Changing a nanobody against a MoaD/ThiS family protein, one candidate at a time

The target is a bacterial MoaD/ThiS family protein: MTIRVLNYIYDDKRELTIEADAPLRVRDILNRASIPLDLFGMAIAGGKVLLLDDLVPPGSEVRLIPPVGGG

The starting nanobody, numbered straight along the chain: QVQLQESGGGLVQPGGSLRLSCAASGFIDDIVIMRWYRQAPGEEREFVAFIIMLGDLTNYADSVKGRFTISRDNGKNTLYLQMNSLKPEDTAVYFCVAYLDTPDTSWGQGTQVTVSS

In silico complex, binder last:
Amino acid sequence: MTIRVLNYIYDDKRELTIEADAPLRVRDILNRASIPLDLFGMAIAGGKVLLLDDLVPPGSEVRLIPPVGGG
Amino acid sequence: QVQLQESGGGLVQPGGSLRLSCAASGFIDDIVIMRWYRQAPGEEREFVAFIIMLGDLTNYADSVKGRFTISRDNGKNTLYLQMNSLKPEDTAVYFCVAYLDTPDTSWGQGTQVTVSS
């Protein structure tokens, strides 16, 4: 089973596929994608906003978004 | 496919204002995030602002916070950049960029902003 990761934090390397047989936390996905956690704002999966400790199930597509609001 | 066309650039005095527009056409429902970048001669492109289509959430480069506002008009499929309190260091070509559901990215041609006495 896989998780398809679409990365909108950088302007390159927009797509990555991660092998996952169980749900992964967003933080684990970021670590596997070598994305520093301080560059992460939120993730979007299944039409829902996910934060660092939220789970992404196998077979999902997740979009990684840079920080928003406030500054 | 998405096509972008910027407009609204020009020459303005320091302290002045300009409003840039970016008209989007094509499969605009596929857009996930839109960004404004700028590039001065001999420099790398610099991030200015972005807006996420889901919820119209925004962020800005520190150099423009409080002076620039990104927004959009869903009825006209247009992204805006309102630029207030302009400084000579804001002089650059400004680019609108759309990032799609696929790995595709669409760039506009750019519009020149010049802040000079």

Structures and binding outcomes alike are computed here, not measured, so read every one as a model's prediction and not as an experimental finding.

1. Start in CDR1, with V32D. In the parent, the binder's V32 packs against the target's Y8 and R63. Is binding predicted to be preserved when this small greasy side chain becomes an acid? No, it's reduced, and the parent stays. The model offers no dependable placement for D32, so no new contacts can be read. An acid near the target's R63 sounds attractive on charge alone, and the contacts don't explain why it falls short here.

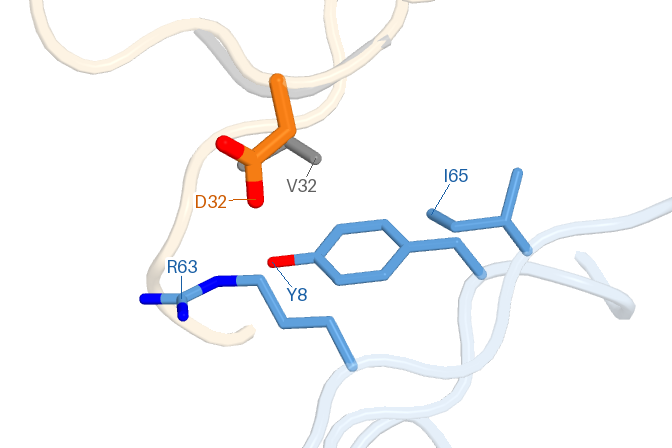
V32D laid onto the parent's pose, with the old side chain gray, the new one orange and the target's Y8, R63 and I65 blue. Each close-up shows one of several predicted models, with close polar atoms joined by dashes; the discussion ignores those that don't recur across predictions.

2. Now CDR3, and the change Y99W. The parent's Y99 lies against the target's Y8 and R14. Does the binder attach better, by prediction, with the larger aromatic ring? No, it attaches less well, and the parent is kept. W99 has no reliable modelled position. Perhaps the extra bulk is hard to accommodate, though that is only an inference from size.

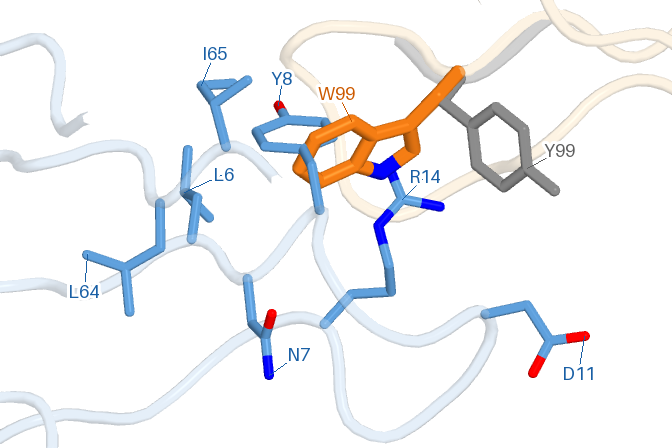
Y99W laid onto the parent's pose, near the target's L6, N7, Y8, D11, R14, L64 and I65.

3. The next candidate carries several changes together: I52L in CDR2, with Y99N and T105N in CDR3. In the parent, I52 packs on the target's I65 and V68, Y99 on its Y8 and R14, and T105 hydrogen-bonds to R14. Is this a gain-of-affinity combination? No, predicted affinity drops, and the parent stands. None of the new side chains is placed with confidence. Y99N does remove an aromatic ring, but with the changes made together, no single one can be blamed.

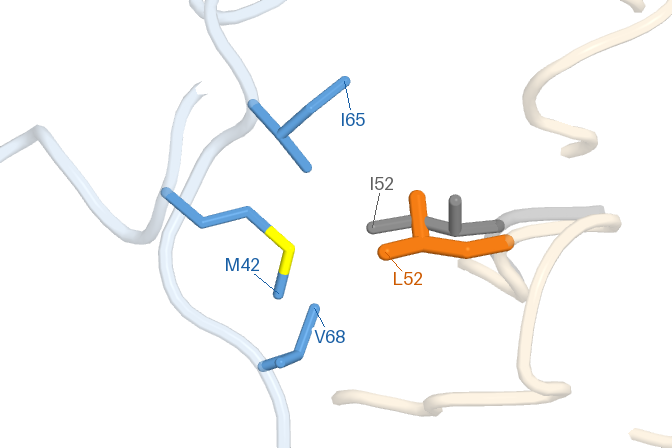
I52L laid onto the parent's pose, near the target's M42, I65 and V68.

4. Stay in CDR3 for D101F. The parent's D101 forms a salt bridge with the target's R63. Does the variant retain less predicted affinity once that charge is gone? No, it holds about the same, so the parent is not replaced. F101 now makes hydrogen bonds through its own backbone to the target's Y8 and R63, while the binder's L57 loses its packing on M42. The inference is that the salt bridge is replaceable in this setting, since an uncharged residue manages without it.

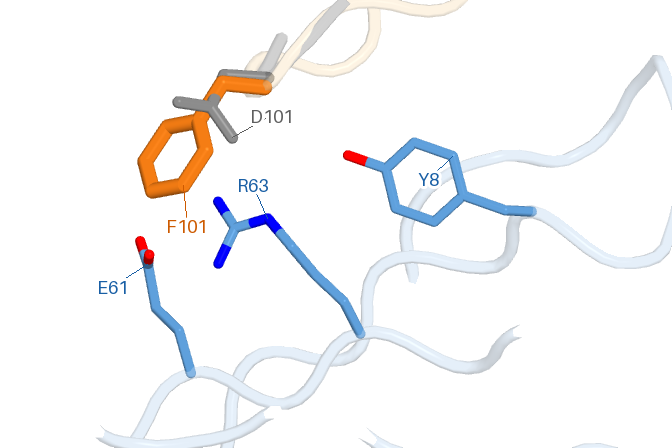
D101F near the target's Y8, E61 and R63.

5. What about N59L, in CDR2? The parent's N59 side chain hydrogen-bonds to the backbone of the target's P67, and it packs on P67 and V68. Does leucine weaken or strengthen the predicted association? It weakens it, and the parent remains. L59 has no trustworthy pose. A likely reason is that leucine, being purely greasy, cannot make the hydrogen bond that asparagine makes.

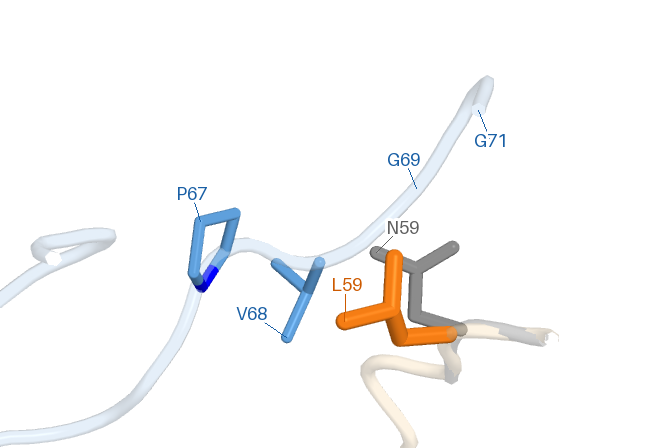
N59L laid onto the parent's pose, near the target's P67, V68, G69 and G71.

6. Return to position 101, this time with D101G. The parent still has D101 in its salt bridge with the target's R63. Is predicted binding preserved when the side chain is removed altogether? No, it's reduced, and the parent holds. G101 is not confidently placed. Set this beside phenylalanine, which holds level: perhaps the position needs a side chain of some kind more than it needs this particular charge.

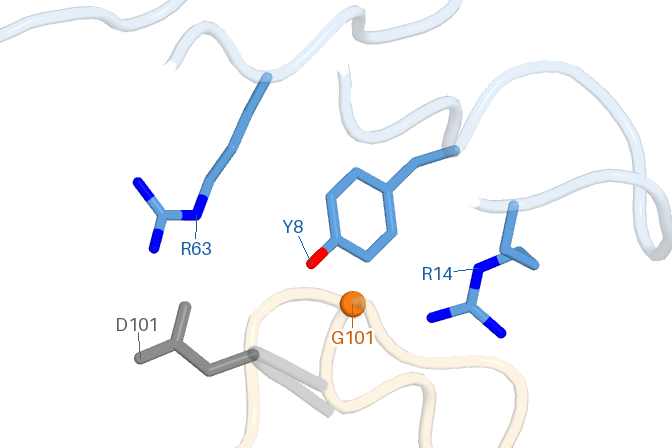
D101G laid onto the parent's pose, near the target's Y8, R14 and R63.

7. In CDR2, the change I52V trims a greasy side chain slightly. The parent's I52 packs on the target's I65 and V68. Does the binder attach better than before, by prediction? Yes, it does, and I52V is carried forward into a new parent. V52 now packs on the target's M42 instead. Valine keeps the greasy character while taking less room, which may suit this patch, although the contacts alone don't prove it.

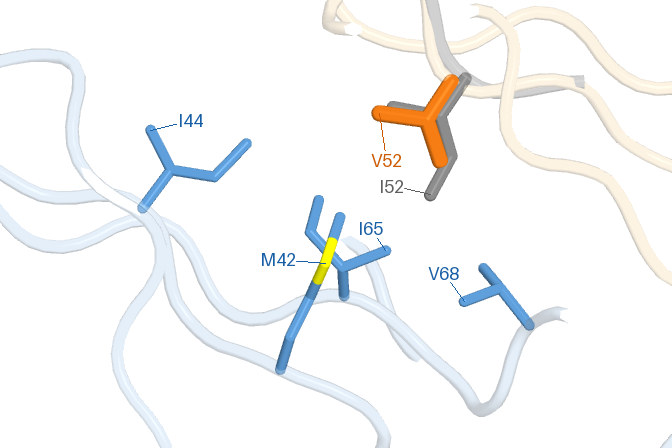
I52V near the target's M42, I44, I65 and V68.

8. Next comes L100S in CDR3. In the new parent, L100 reaches the target's Y8 and K13 through backbone hydrogen bonds; its side chain has no recorded contact. Is L100S a gain-of-affinity substitution? Yes, predicted affinity improves, and the change joins the parent. S100 keeps both backbone links. Next door, D101 gains packing on the target's L6 and hydrogen bonds to Y8, while V52 loses M42. Plausibly, little is lost with leucine because its greasy side chain was not being used.

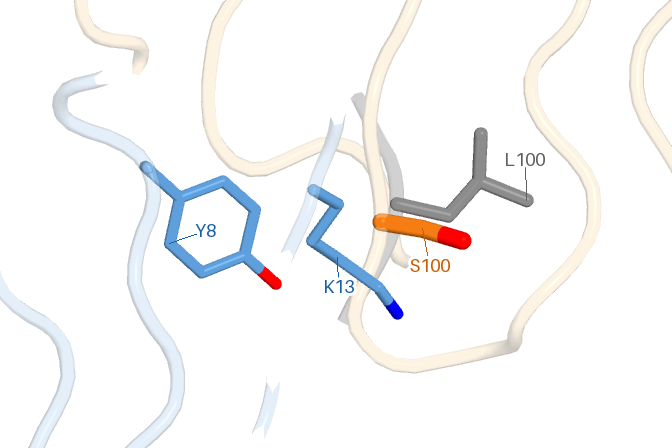
L100S near the target's Y8 and K13.

9. Back in CDR1, consider I33M. The parent's I33 packs on the target's Y8 and P66. Does the longer, more flexible methionine retain less predicted affinity? Yes, far less, and the parent is unchanged. M33 packs on I65 and P66 but gives up Y8, and D101 loses both its packing on L6 and its backbone hydrogen bond to Y8. The lost contacts around Y8 are a reasonable suspect, at least when methionine arrives alone.

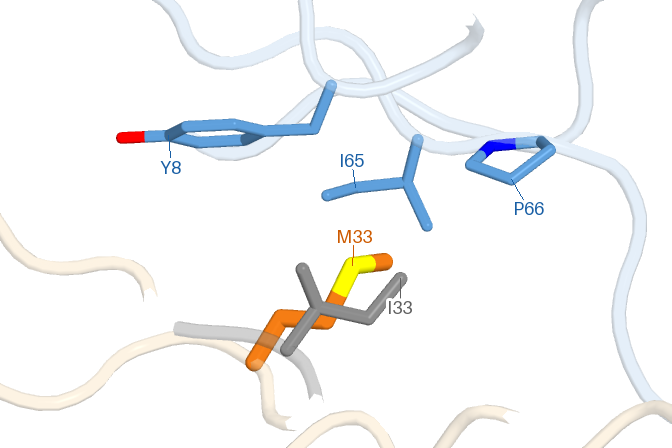
I33M near the target's Y8, I65 and P66.

10. A paired candidate follows: V32I in CDR1 and L57E in CDR2. The parent's V32 packs on the target's Y8 and R63, and its L57 on M42 and V68. Do the changes weaken or strengthen the predicted association? They weaken it, by a wide margin, and the parent stays. Neither new residue is placed reliably. An acid is a poor chemical match for greasy M42 and V68, but the pair cannot be split, so the cause remains open.

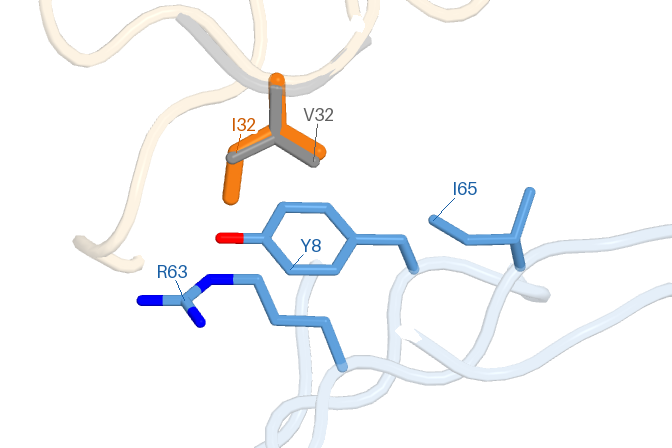
V32I laid onto the parent's pose, near the target's Y8, R63 and I65.

11. Now take V32D, I33M and L57R together. In the parent, V32 packs on the target's Y8 and R63, I33 on Y8 and P66, and L57 on M42 and V68. Is predicted binding preserved? Preserved and improved: all the changes go into the new parent. D32 now hydrogen-bonds to Y8 and forms a salt bridge with R63, M33 packs on Y8, I65 and P66, and R57 still covers M42 and V68. V52 regains M42. D101 exchanges its hydrogen bonds to Y8 and K13 for a salt bridge with R4, though it also sits near the like-charged E15. Opposite charges at D32 and R63 probably help, yet V32D and I33M each did worse alone, so the credit belongs to the combination.

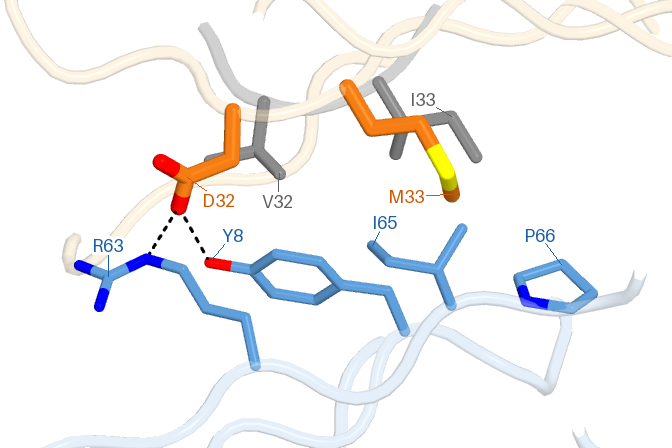
V32D and I33M near the target's Y8, R63, I65 and P66.

12. Another pair: T58F in CDR2 and D104K in CDR3. The parent's T58 pairs backbone to backbone with the target's G69, while D104 has no steady contact with the target. Does the binder attach better, by prediction? Yes, and both changes are carried forward. F58 keeps the pairing with G69, and K104 is as unattached as D104 was. The contacts therefore don't explain the gain, and it can't be assigned to either change.

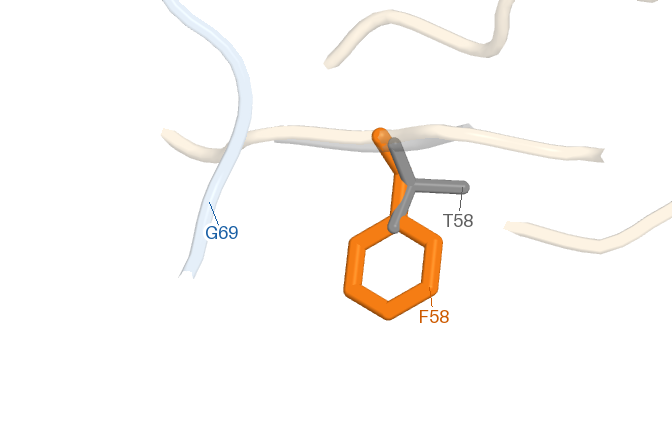
T58F near the target's G69.

13. In CDR2 again, L54F puts a ring where the parent's L54 packs on the target's I44. Is it a gain-of-affinity substitution? No, predicted affinity falls, and the parent remains. Yet F54 spreads over I44, G47, K48 and V49, and S100 gains a backbone hydrogen bond to Y8. On the other side, D101 loses its packing on L6. Broader contact is evidently not enough, and the contacts don't settle why.

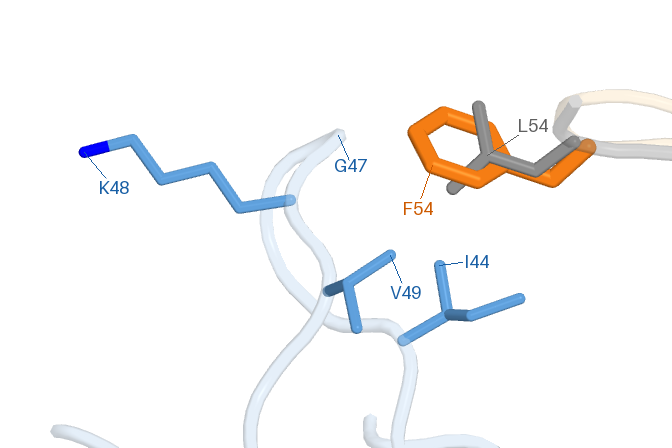
L54F near the target's I44, G47, K48 and V49.

14. What of R35Y, in CDR1? The parent's R35 side chain hydrogen-bonds to the backbone of the target's Y8, I9 and Y10. Does the variant retain less predicted affinity than the parent? Yes, far less, so R35 stays. Y35 has no dependable pose. Tyrosine is uncharged and has less hydrogen-bonding capacity than arginine, so it probably cannot replace that network.

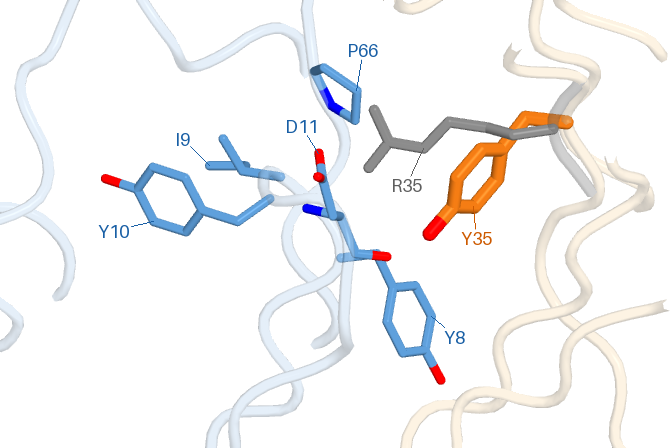
R35Y laid onto the parent's pose, near the target's Y8, I9, Y10, D11 and P66.

15. Position 59 returns with N59D. The parent's N59 side chain hydrogen-bonds to the backbone of the target's P67, and it packs on P67, V68 and G69. Does swapping the amide for an acid weaken or strengthen the predicted association? It weakens it, and the parent is kept. D59 packs on V68 and hydrogen-bonds to the backbone of G69, but the link to P67 is gone. R57 also loses V68, and F58 its pairing with G69. Asparagine's neutral amide seems to suit this stretch better than a charge does.

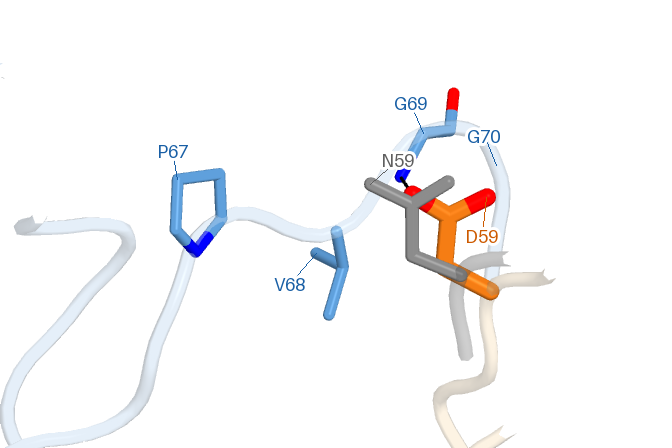
N59D near the target's P67, V68, G69 and G70.

16. Then R57Y, also in CDR2. The parent's R57 packs on the target's M42 and V68. Is predicted binding preserved? Yes, essentially, though with no gain, so the parent stays. Y57 covers M42 and V68 and adds V49, while N59 loses its packing on P67. A large aromatic side chain seems able to cover this greasy patch about as well as arginine does.

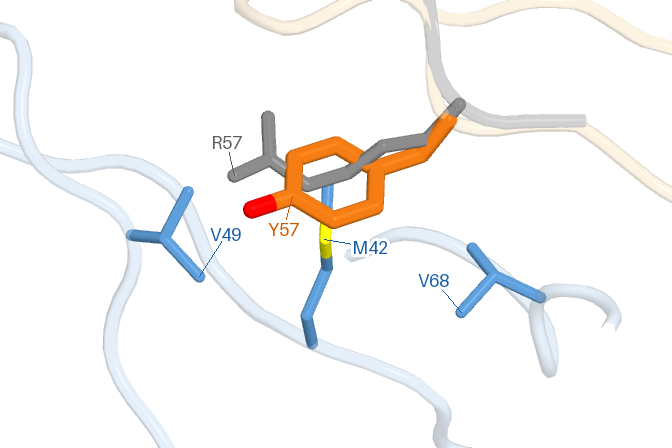
R57Y near the target's M42, V49 and V68.

17. Nearby, F50V shrinks a large ring. The parent's F50 packs on the target's I65, P66, P67 and V68. Does the binder attach better, by prediction, with so much less surface? Yes, it does, and F50V enters the parent. V50 keeps only V68, but V52 now packs on V68 as well and F58 on G70, while N59 loses G69. The smaller side chain may leave its neighbors room to settle.

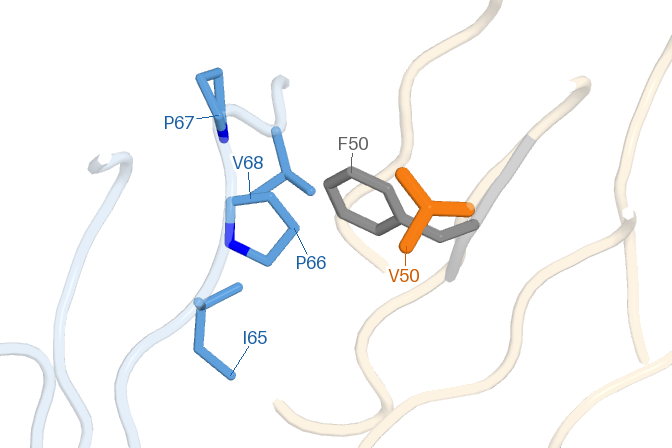
F50V near the target's I65, P66, P67 and V68.

18. Finally, R57T. The parent's R57 still packs on the target's M42 and V68. Is this a gain-of-affinity substitution? No, it cuts predicted affinity severely, and the parent stands. T57 has no reliable placement. Threonine is much shorter than arginine or tyrosine, so it probably covers too little of the patch.

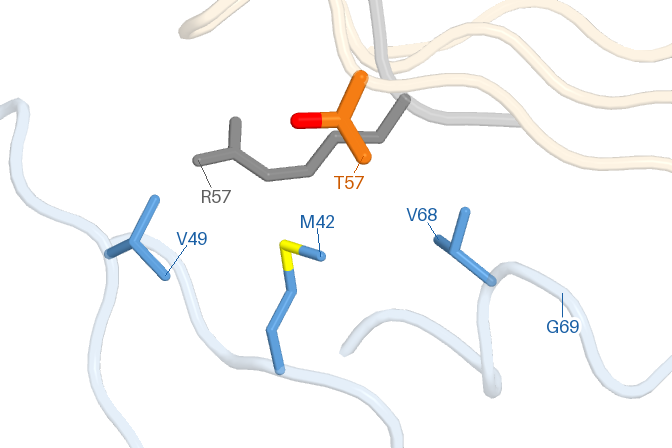
R57T near the target's M42, V49, V68 and G69.

The best design overall is therefore the parent that F50V produced. It carries V32D, I33M, F50V, I52V, L57R, T58F, L100S and D104K, and it is predicted to bind far better than the start: QVQLQESGGGLVQPGGSLRLSCAASGFIDDIDMMRWYRQAPGEEREFVAVIVMLGDRFNYADSVKGRFTISRDNGKNTLYLQMNSLKPEDTAVYFCVAYSDTPKTSWGQGTQVTVSS

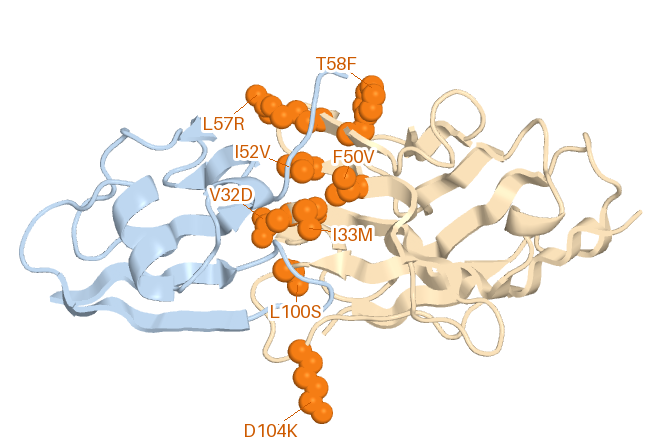
The whole final complex, target pale blue and binder pale orange, with the side chains that differ from the start as orange spheres.

So what does this target want from a binder? The predictions favor keeping R35, whose side chain holds the backbone of the target's Y8, I9 and Y10, and N59, whose neutral amide serves the backbone at P67 better than leucine or an acid. Position 57 wants reach: arginine and tyrosine both cover M42 and V68, threonine fails, and glutamate fails in company with V32I. Compact valines are favored at 50 and 52, and leucine over phenylalanine at 54, so avoid adding bulk merely to touch more.

An acid at 32 can meet the target's R63, but it is favored only alongside M33 and R57, and M33 does badly alone. At 101, aspartate or phenylalanine serves and glycine does not. Y99 is best left alone: tryptophan does worse, and asparagine does too, though in mixed company. Serine suits 100, where the backbone does the recorded work. F58 and K104 are favored as a pair, with their separate shares unknown.